Client: The target is a bacterial beta-ketoacyl-ACP reductase.

Target sequence: MNLGSGFRLSRALLRGMLKRRWGRIIGISSIVGMTGNPGQTNYAASKAGMVGFSKTLAAEVANRGITVNVVAPGFIKTPMTAALSNEQRERLLSVVPVGRLGSPEDVAAAVSYLASPEASYVTGATLHVNGGMAMI

Starting minibinder sequence: MEEKEEKLKEAIKKFVEILAKLSAEELRKRAKFIPSYVPVNPPEDLEDADIIIIFDDVEIGGEEYTLVAYFNEDGYRLEIYR

Computed backbone of the complex, before any changes:
Amino acid sequence: MNLGSGFRLSRALLRGMLKRRWGRIIGISSIVGMTGNPGQTNYAASKAGMVGFSKTLAAEVANRGITVNVVAPGFIKTPMTAALSNEQRERLLSVVPVGRLGSPEDVAAAVSYLASPEASYVTGATLHVNGGMAMI
Amino acid sequence: MEEKEEKLKEAIKKFVEILAKLSAEELRKRAKFIPSYVPVNPPEDLEDADIIIIFDDVEIGGEEYTLVAYFNEDGYRLEIYR
Repeated sequence: MNLGSGFRLSRALLRGMLKRRWGRIIGISSIVGMTGNPGQTNYAASKAGMVGFSKTLAAEVANRGITVNVVAPGFIKTPMTAALSNEQRERLLSVVPVGRLGSPEDVAAAVSYLASPEASYVTGATLHVNGGMAMI
Repeated sequence: MEEKEEKLKEAIKKFVEILAKLSAEELRKRAKFIPSYVPVNPPEDLEDADIIIIFDDVEIGGEEYTLVAYFNEDGYRLEIYR
């Protein structure tokens, strides 16, 4: 099973989860603030590989108590985005309905929910953490 | 249970911060070579992970990486793949 970067998730990596019949696999797709020039179309395209990977794997392991999901971040505060000019920042924020960059805490909150025991019925899903920049 | 979740949140926060700050040179020093078409055979201690978090297509310095964090009750281990 392949990701866009060529990483392959082997059955050996999953062996413990399969034995215990419990696990959480969470993909975090590209953090937009670190990779540069996202548009809304590019946002969806940049996430598609991880999303496809997660749905395939989720279906394969669902009856083993393992969930597989994706968090798809939008623009996140990073040293890269901290270096932007006010004009560049304003252009970025013009496509973010909530009017601010997300934070590592925003992403961590989504991951924490998906990793929790309470999320056992959520699998094959994508949770977009993007302040409304893409509503898909 | 709540303490475990709080430690997980903190580890994830540190991952995002580390990812944002690392230079390409530092990532290459930490990365393990994994051919894109060859299966990974991880160390046995990775089999104890309860939670696996995969950061795909991390681009730093013009090169793409996959970062994988493996979590259990005791902590986490970060592996960096190219």

Consultant: Every structure and binding outcome discussed here is computed, not measured.

Client: What happens with the binder substitutions Val38 to Ala, in a loop, and Phe55 to Leu, in the first strand?

Consultant: Predicted affinity is essentially unchanged, so the starting design stays. Either residue at 38 only grazes target Arg8, and leucine lies against target Ile28 as phenylalanine does. The loss of binder Ile54's contact with target Met50, and of binder Asp56's backbone hydrogen bond to target Ile28, has little apparent cost.

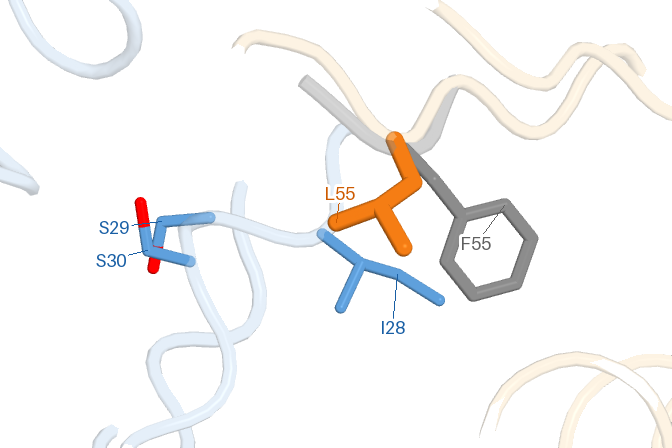
Binder Phe55 to Leu near target Ile28, Ser29 and Ser30, with the old side chain gray, the new one orange and target residues blue. In every panel, a dashed line is a polar contact in that particular model; the description keeps to bonds found in a majority of the models.

Client: And Ile54 to Pro, in that same strand?

Consultant: Predicted affinity is lower, and the substitution is dropped. Ile54 forms backbone hydrogen bonds with target Ile26 and Ile28, pairing the binder's strand with the target's, while its side chain meets target Met50 and Phe53. Proline loses the Ile26 bond and those side-chain contacts, and the binder repositions. With no backbone NH to donate, proline probably disrupts the pairing.

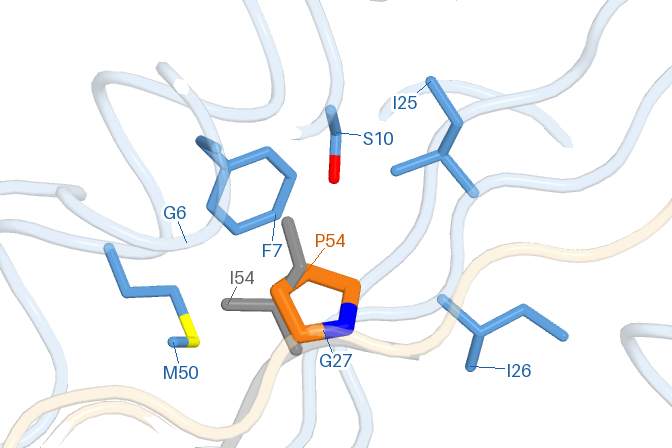
Binder Ile54 to Pro, with target Ile25, Ile26, Gly27 and Met50.

Client: What about Val40 to Met, in a binder loop?

Consultant: It leaves predicted affinity level and is not kept. Neither side chain makes lasting contact with the target.

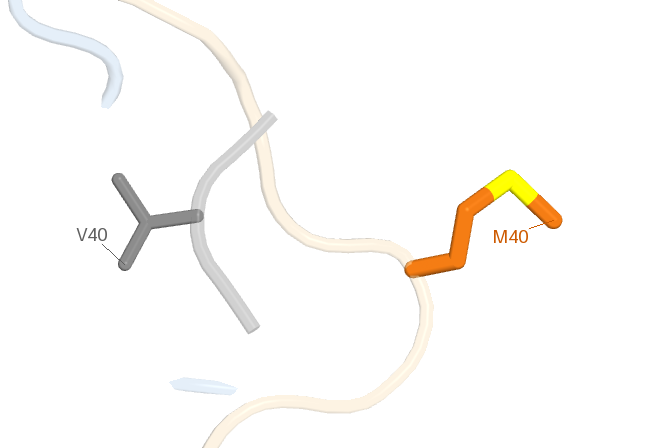
Binder Val40 to Met, with the old binder overlaid on the new pose and no target residue close enough to draw.

Client: Further along that loop, Pro42 to Phe?

Consultant: There is no real change in predicted affinity, so proline stays. It rests against Ala12 and Leu13 of a target helix, whereas phenylalanine meets only Leu13. The larger ring finds no new partner.

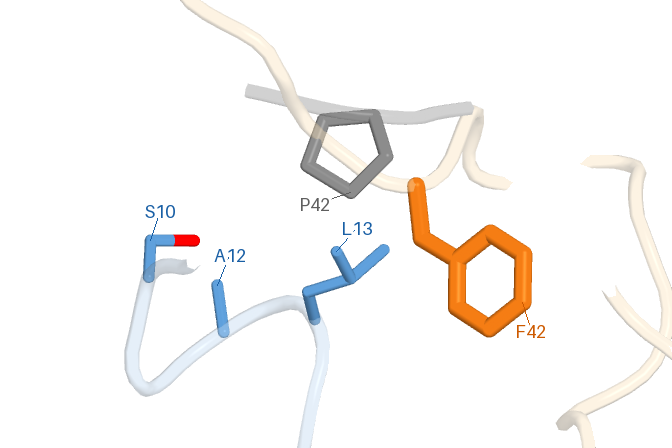
Binder Pro42 to Phe, with target Ser10, Ala12 and Leu13.

Client: How does Ile51 to Val fare, in the binder's first strand?

Consultant: Predicted affinity holds steady, and this step is not adopted. Valine is a carbon smaller but still touches target Arg24 and Ala115, so that carbon seems dispensable.

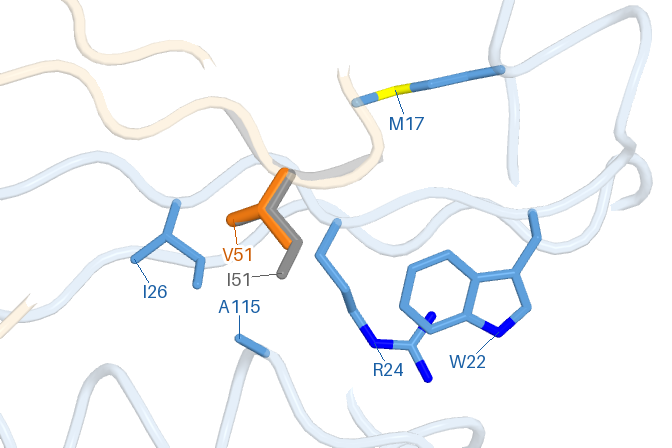
Binder Ile51 to Val, with target Arg24, Ile26 and Ala115.

Client: And Arg82 to Tyr, at the binder's C-terminus?

Consultant: Again predicted affinity is similar, and the original stays. Arginine only brushes target Ser5, and tyrosine has no stable partner. Binder Thr66 loses its hydrogen bond to Ser5 without evident penalty.

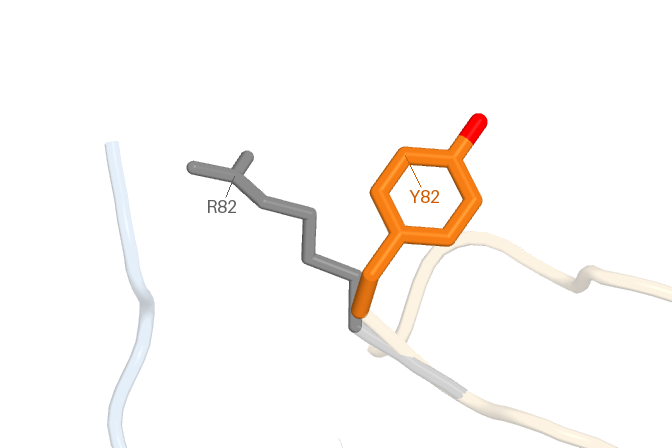
Binder Arg82 to Tyr, with no target residue close enough to draw.

Client: Suppose the binder takes Glu47 to Arg, in its third helix, together with Ile54 to Arg?

Consultant: The pair gives lower predicted affinity and is discarded. Position 47 loses its salt bridge to target Arg15. Arg54 keeps the backbone pairing but leaves target Met50 and Phe53 for Gly6 and a hydrogen bond to Ser10. Binder Thr66 and Tyr81 also lose contact with target Phe7. A charge in a hydrophobic site could be costly, as could a positive charge near target arginines, but this step cannot separate them.

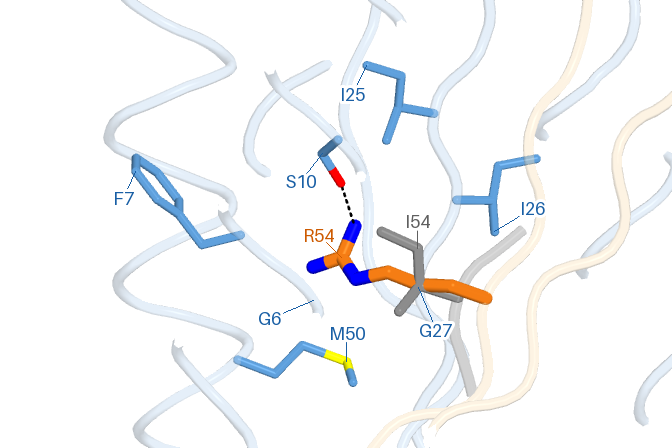
Binder Ile54 to Arg, with target Gly6, Ser10, Ile26 and Met50.

Client: What does Ile54 to Trp do?

Consultant: Predicted affinity is comparable, so isoleucine remains. Tryptophan preserves the backbone bonds and the contacts with target Met50 and Phe53, and also lies along target Ile25, Ile26 and Gly27. The site appears to accept a large hydrophobic residue without rewarding the bulk.

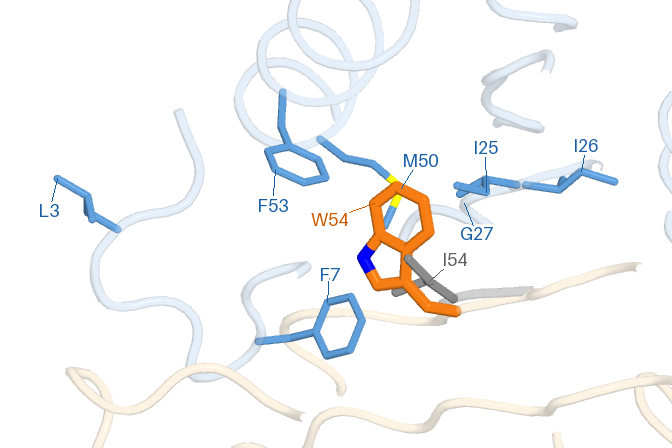
Binder Ile54 to Trp, with target Ile25, Ile26, Gly27, Met50 and Phe53.

Client: How about Lys9 to Leu, in the binder's first helix, combined with Ile51 to Val?

Consultant: Predicted affinity is higher, and both substitutions go into the best design so far. Lys9 lies against target Ser112, while leucine settles against Ala115 and Ser116. Val51 keeps the contacts of isoleucine. Along the helix, binder Val16 gains target Ala108 and Val111, and binder Glu17 gains Ala108, though binder Ile12 and Lys13 give up some packing. Since Val51 alone is neutral, Leu9 is the likely cause, perhaps by seating the helix better on a largely nonpolar face.

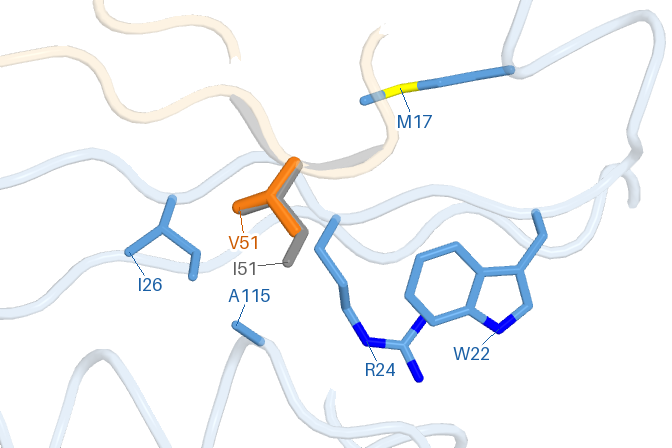
Binder Ile51 to Val, with target Trp22, Arg24 and Ala115.

Client: On that design, what about Glu64 to Lys, in the third strand?

Consultant: Predicted affinity hardly moves, and glutamate is retained. It only skims target Ser5, and lysine makes no consistent contact, so the charge here seems unimportant.

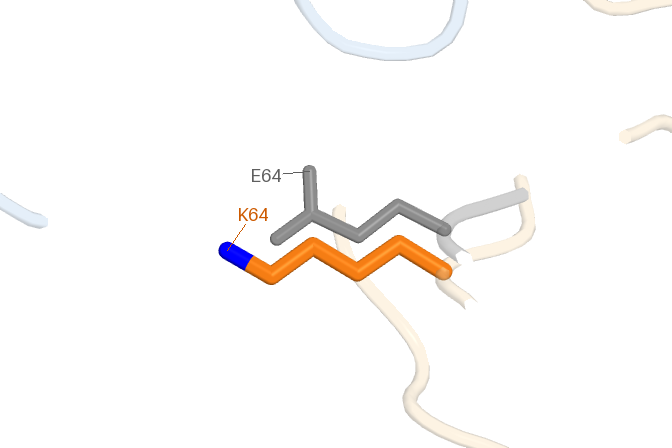
Binder Glu64 to Lys, with no target residue close enough to draw.

Client: And Asp50 to Gln, at the start of the binder's first strand?

Consultant: This step yields higher predicted affinity, and Gln50 joins the best design so far. Aspartate has a salt bridge with target Arg20, a contact with Trp22 and a backbone hydrogen bond with Arg24. Glutamine keeps only the backbone bond. The contacts do not explain the gain, but the salt bridge is evidently not required.

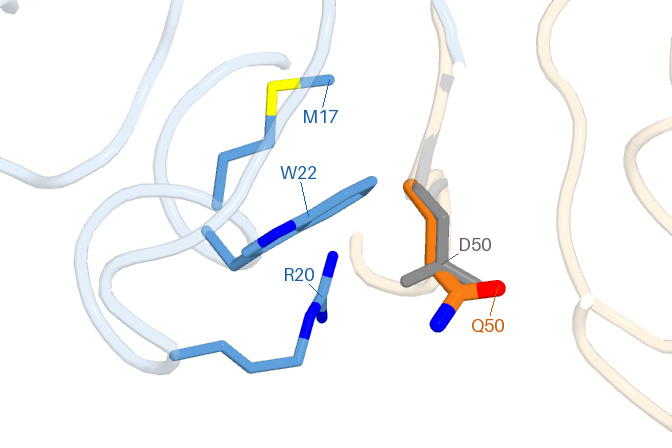
Binder Asp50 to Gln, with target Met17, Arg20 and Trp22.

Client: What comes of Tyr37 to Glu, in a binder loop?

Consultant: No appreciable change in predicted affinity, so it is left out. Tyrosine has only glancing contact with target Gly6 and Phe7, and glutamate has nothing lasting, so there is little to lose.

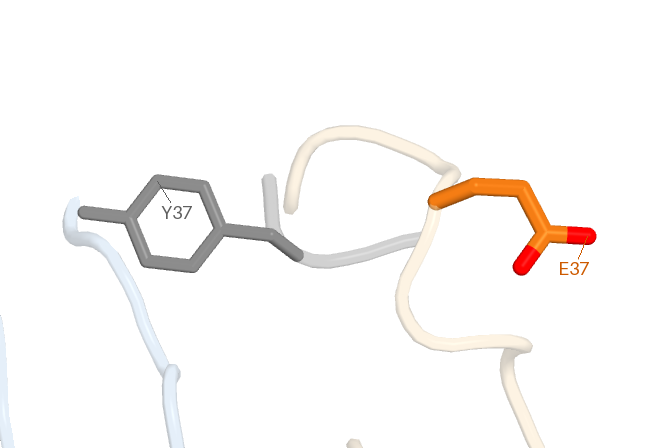
Binder Tyr37 to Glu, with the old binder overlaid on the new pose and no target residue close enough to draw.

Client: And Tyr70 to Leu, in the binder's third strand?

Consultant: With leucine, predicted affinity is lower, so tyrosine stays. Both touch target Leu13, but the binder sits differently, and despite new contacts elsewhere, its Asp56 loses the backbone bond to target Ile28. The aromatic ring may help hold the binder in position, although the local contacts do not show how.

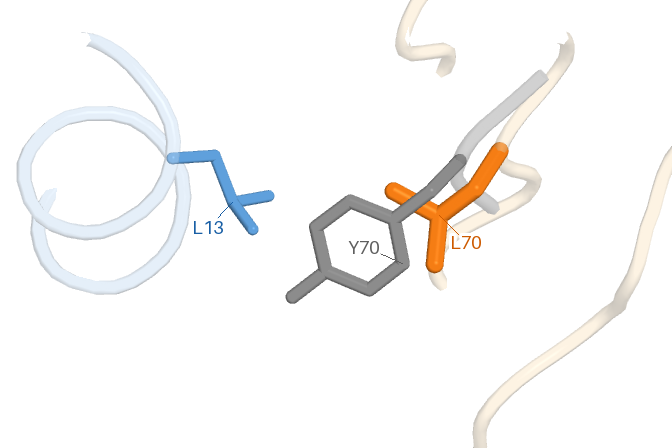
Binder Tyr70 to Leu, with target Leu13.

Client: What about two binder loop substitutions, Asn41 to Lys and Asp56 to Met?

Consultant: Together they give lower predicted affinity, and neither is kept. Position 41 loses a faint contact with target Ala12. Met56 still meets target Met50 and adds Phe7, but lacks aspartate's backbone bond to Ile28. Fraying at the end of the strand pairing is plausible, yet that bond also disappears harmlessly in the first step, and neither substitution is tested alone.

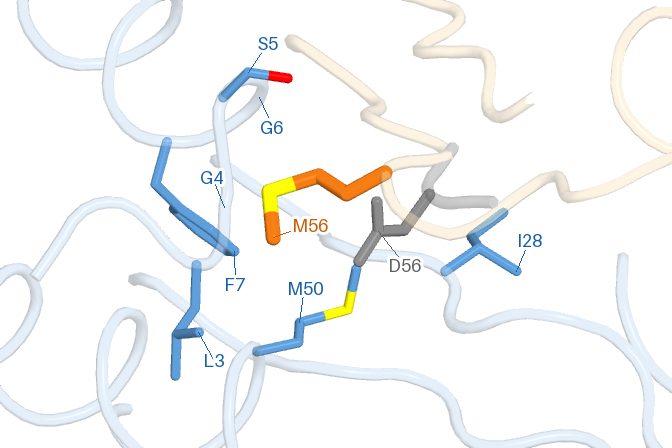
Binder Asp56 to Met, with target Phe7, Ile28 and Met50.

Client: How does binder Glu47 to Thr fare?

Consultant: Predicted affinity is effectively the same, and Glu47 stays. Threonine gives up the salt bridge to target Arg15 but still lies against it, and trades a hydrogen bond with target Arg20 for a backbone bond with Gly16. Binder Asp48 gains a salt bridge to Arg20, which may compensate. Losing the Arg15 bridge therefore seems insufficient to explain the earlier double-arginine result.

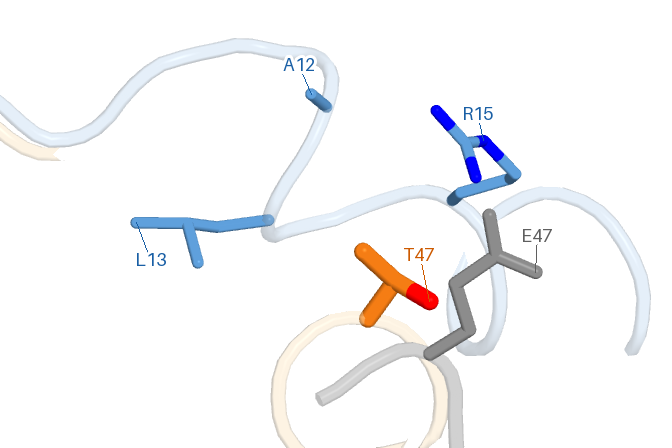
Binder Glu47 to Thr, with target Ala12, Leu13 and Arg15.

Client: And Leu9 to Arg in the binder's first helix, with Tyr81 to Gln in its fourth strand?

Consultant: Predicted affinity is much lower, so both are rejected. Arg9 leaves target Ala115 and Ser116 for Ser112, where the original lysine sits. Gln81 gives up tyrosine's contact with target Phe7 and instead hydrogen-bonds to the backbone of target Arg8. The binder moves, and its Val16 comes away from target Ala108 and Val111. Removing hydrophobic packing at two sites probably accounts for the drop, though each one's share is unknown.

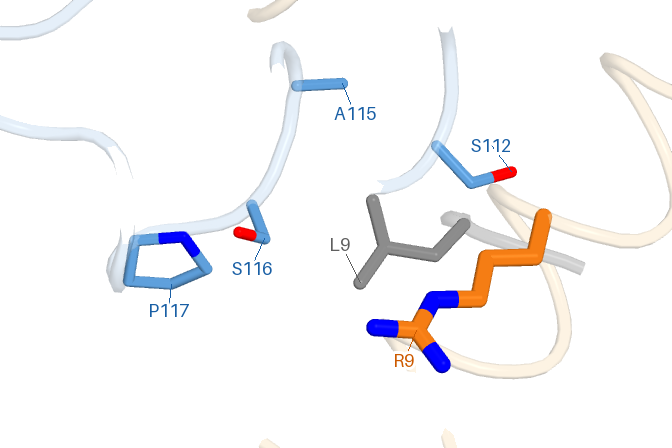
Binder Leu9 to Arg, with target Ser112, Ala115 and Ser116.

Client: What does Ala20 to Leu do, further along the binder's first helix?

Consultant: It brings higher predicted affinity and becomes part of the best design so far. Alanine touches only target Pro104, while leucine reaches Val107 too. The longer side chain probably covers nonpolar surface that a methyl group leaves exposed.

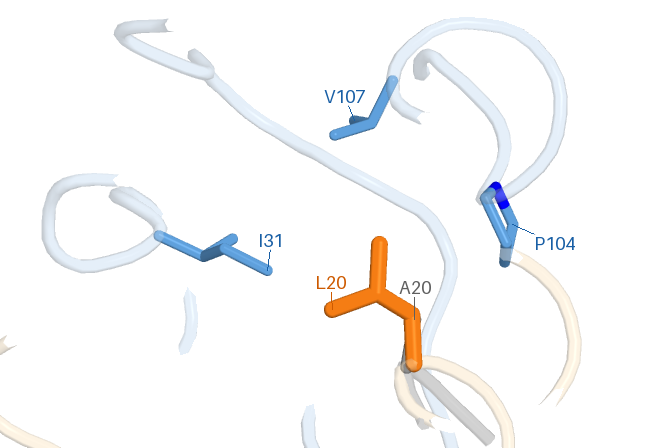
Binder Ala20 to Leu, with target Ile31, Pro104 and Val107.

Client: What about Ala49 to Met, just before the binder's first strand, with Ile53 to Met within it?

Consultant: Predicted affinity shows no clear change, and neither is carried forward. Position 49 exchanges a backbone hydrogen bond to target Arg20 for a light touch on Met17. Met53 keeps target Ile28 and adds Val111. The effects may cancel, or both may be small.

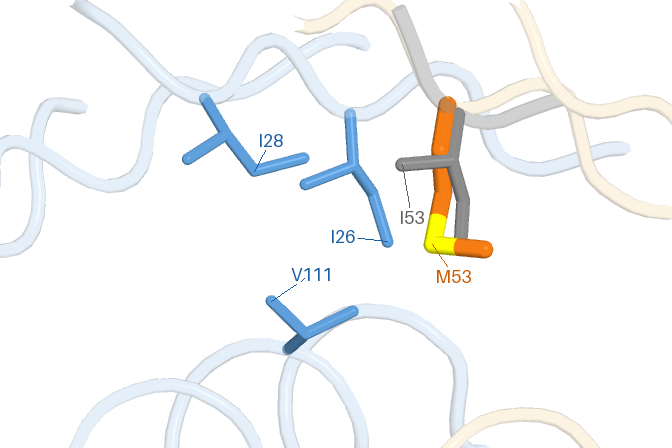
Binder Ile53 to Met, with target Ile26, Ile28 and Val111.

Client: And Met1 to Val, at the binder's N-terminus, with Tyr37 to Glu?

Consultant: They make no real difference to predicted affinity and are not adopted. Position 1 has no persistent target contact either way, and Glu37 loses only marginal ones, to target Ser5 and Gly6.

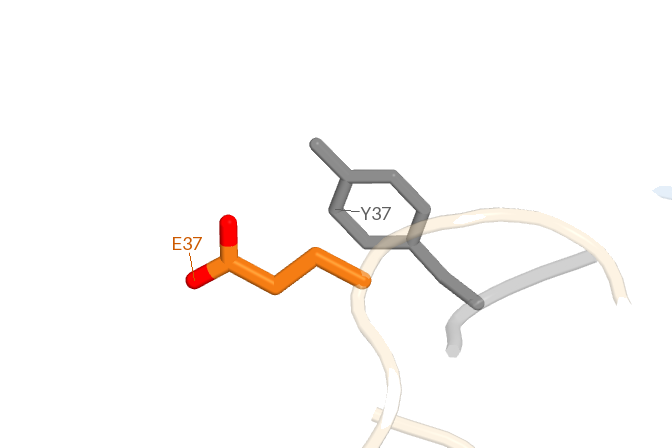
Binder Tyr37 to Glu, with the old binder overlaid on the new pose and no target residue close enough to draw.

Client: Which design is best overall?

Consultant: The one carrying Lys9 to Leu, Ala20 to Leu, Asp50 to Gln and Ile51 to Val. Its predicted affinity is much higher than the starting design's, and its interface is modelled with confidence.

Final sequence: MEEKEEKLLEAIKKFVEILLKLSAEELRKRAKFIPSYVPVNPPEDLEDAQVIIIFDDVEIGGEEYTLVAYFNEDGYRLEIYR

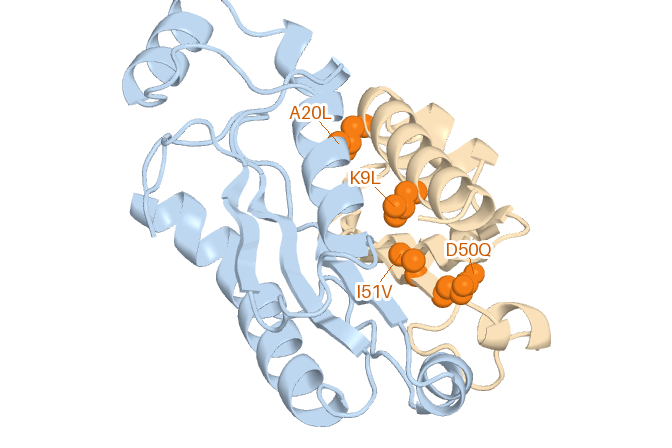
The whole final complex, with the target pale blue, the binder pale orange and side chains that differ from the start as orange spheres.

Client: What does this target want from a binder?

Consultant: The predictions favor a strand, binder residues 50 to 56, whose backbone pairs with target Arg24, Ile26 and Ile28. Its central side chains are hydrophobic: Ile52 against target Met17, Ile53 and Phe55 against Ile28, and Ile54 against Met50. Neutral glutamine is preferred over aspartate at binder position 50.

They also favor a nonpolar face on the binder's first helix, with Leu9 against target Ala115 and Ser116, Val16 against Val107, Ala108 and Val111, and Leu20 against Pro104 and Val107. Elsewhere, they support keeping aromatic binder Tyr70 against target Leu13 and, less certainly, Tyr81 against Phe7.

They disfavor proline at binder position 54 and probably long positive side chains at 9. Arginines at 47 and 54 together are also best avoided, as is Lys41 with Met56. The substitutions tried at peripheral binder positions 1, 37, 40, 64 and 82 offer no predicted benefit.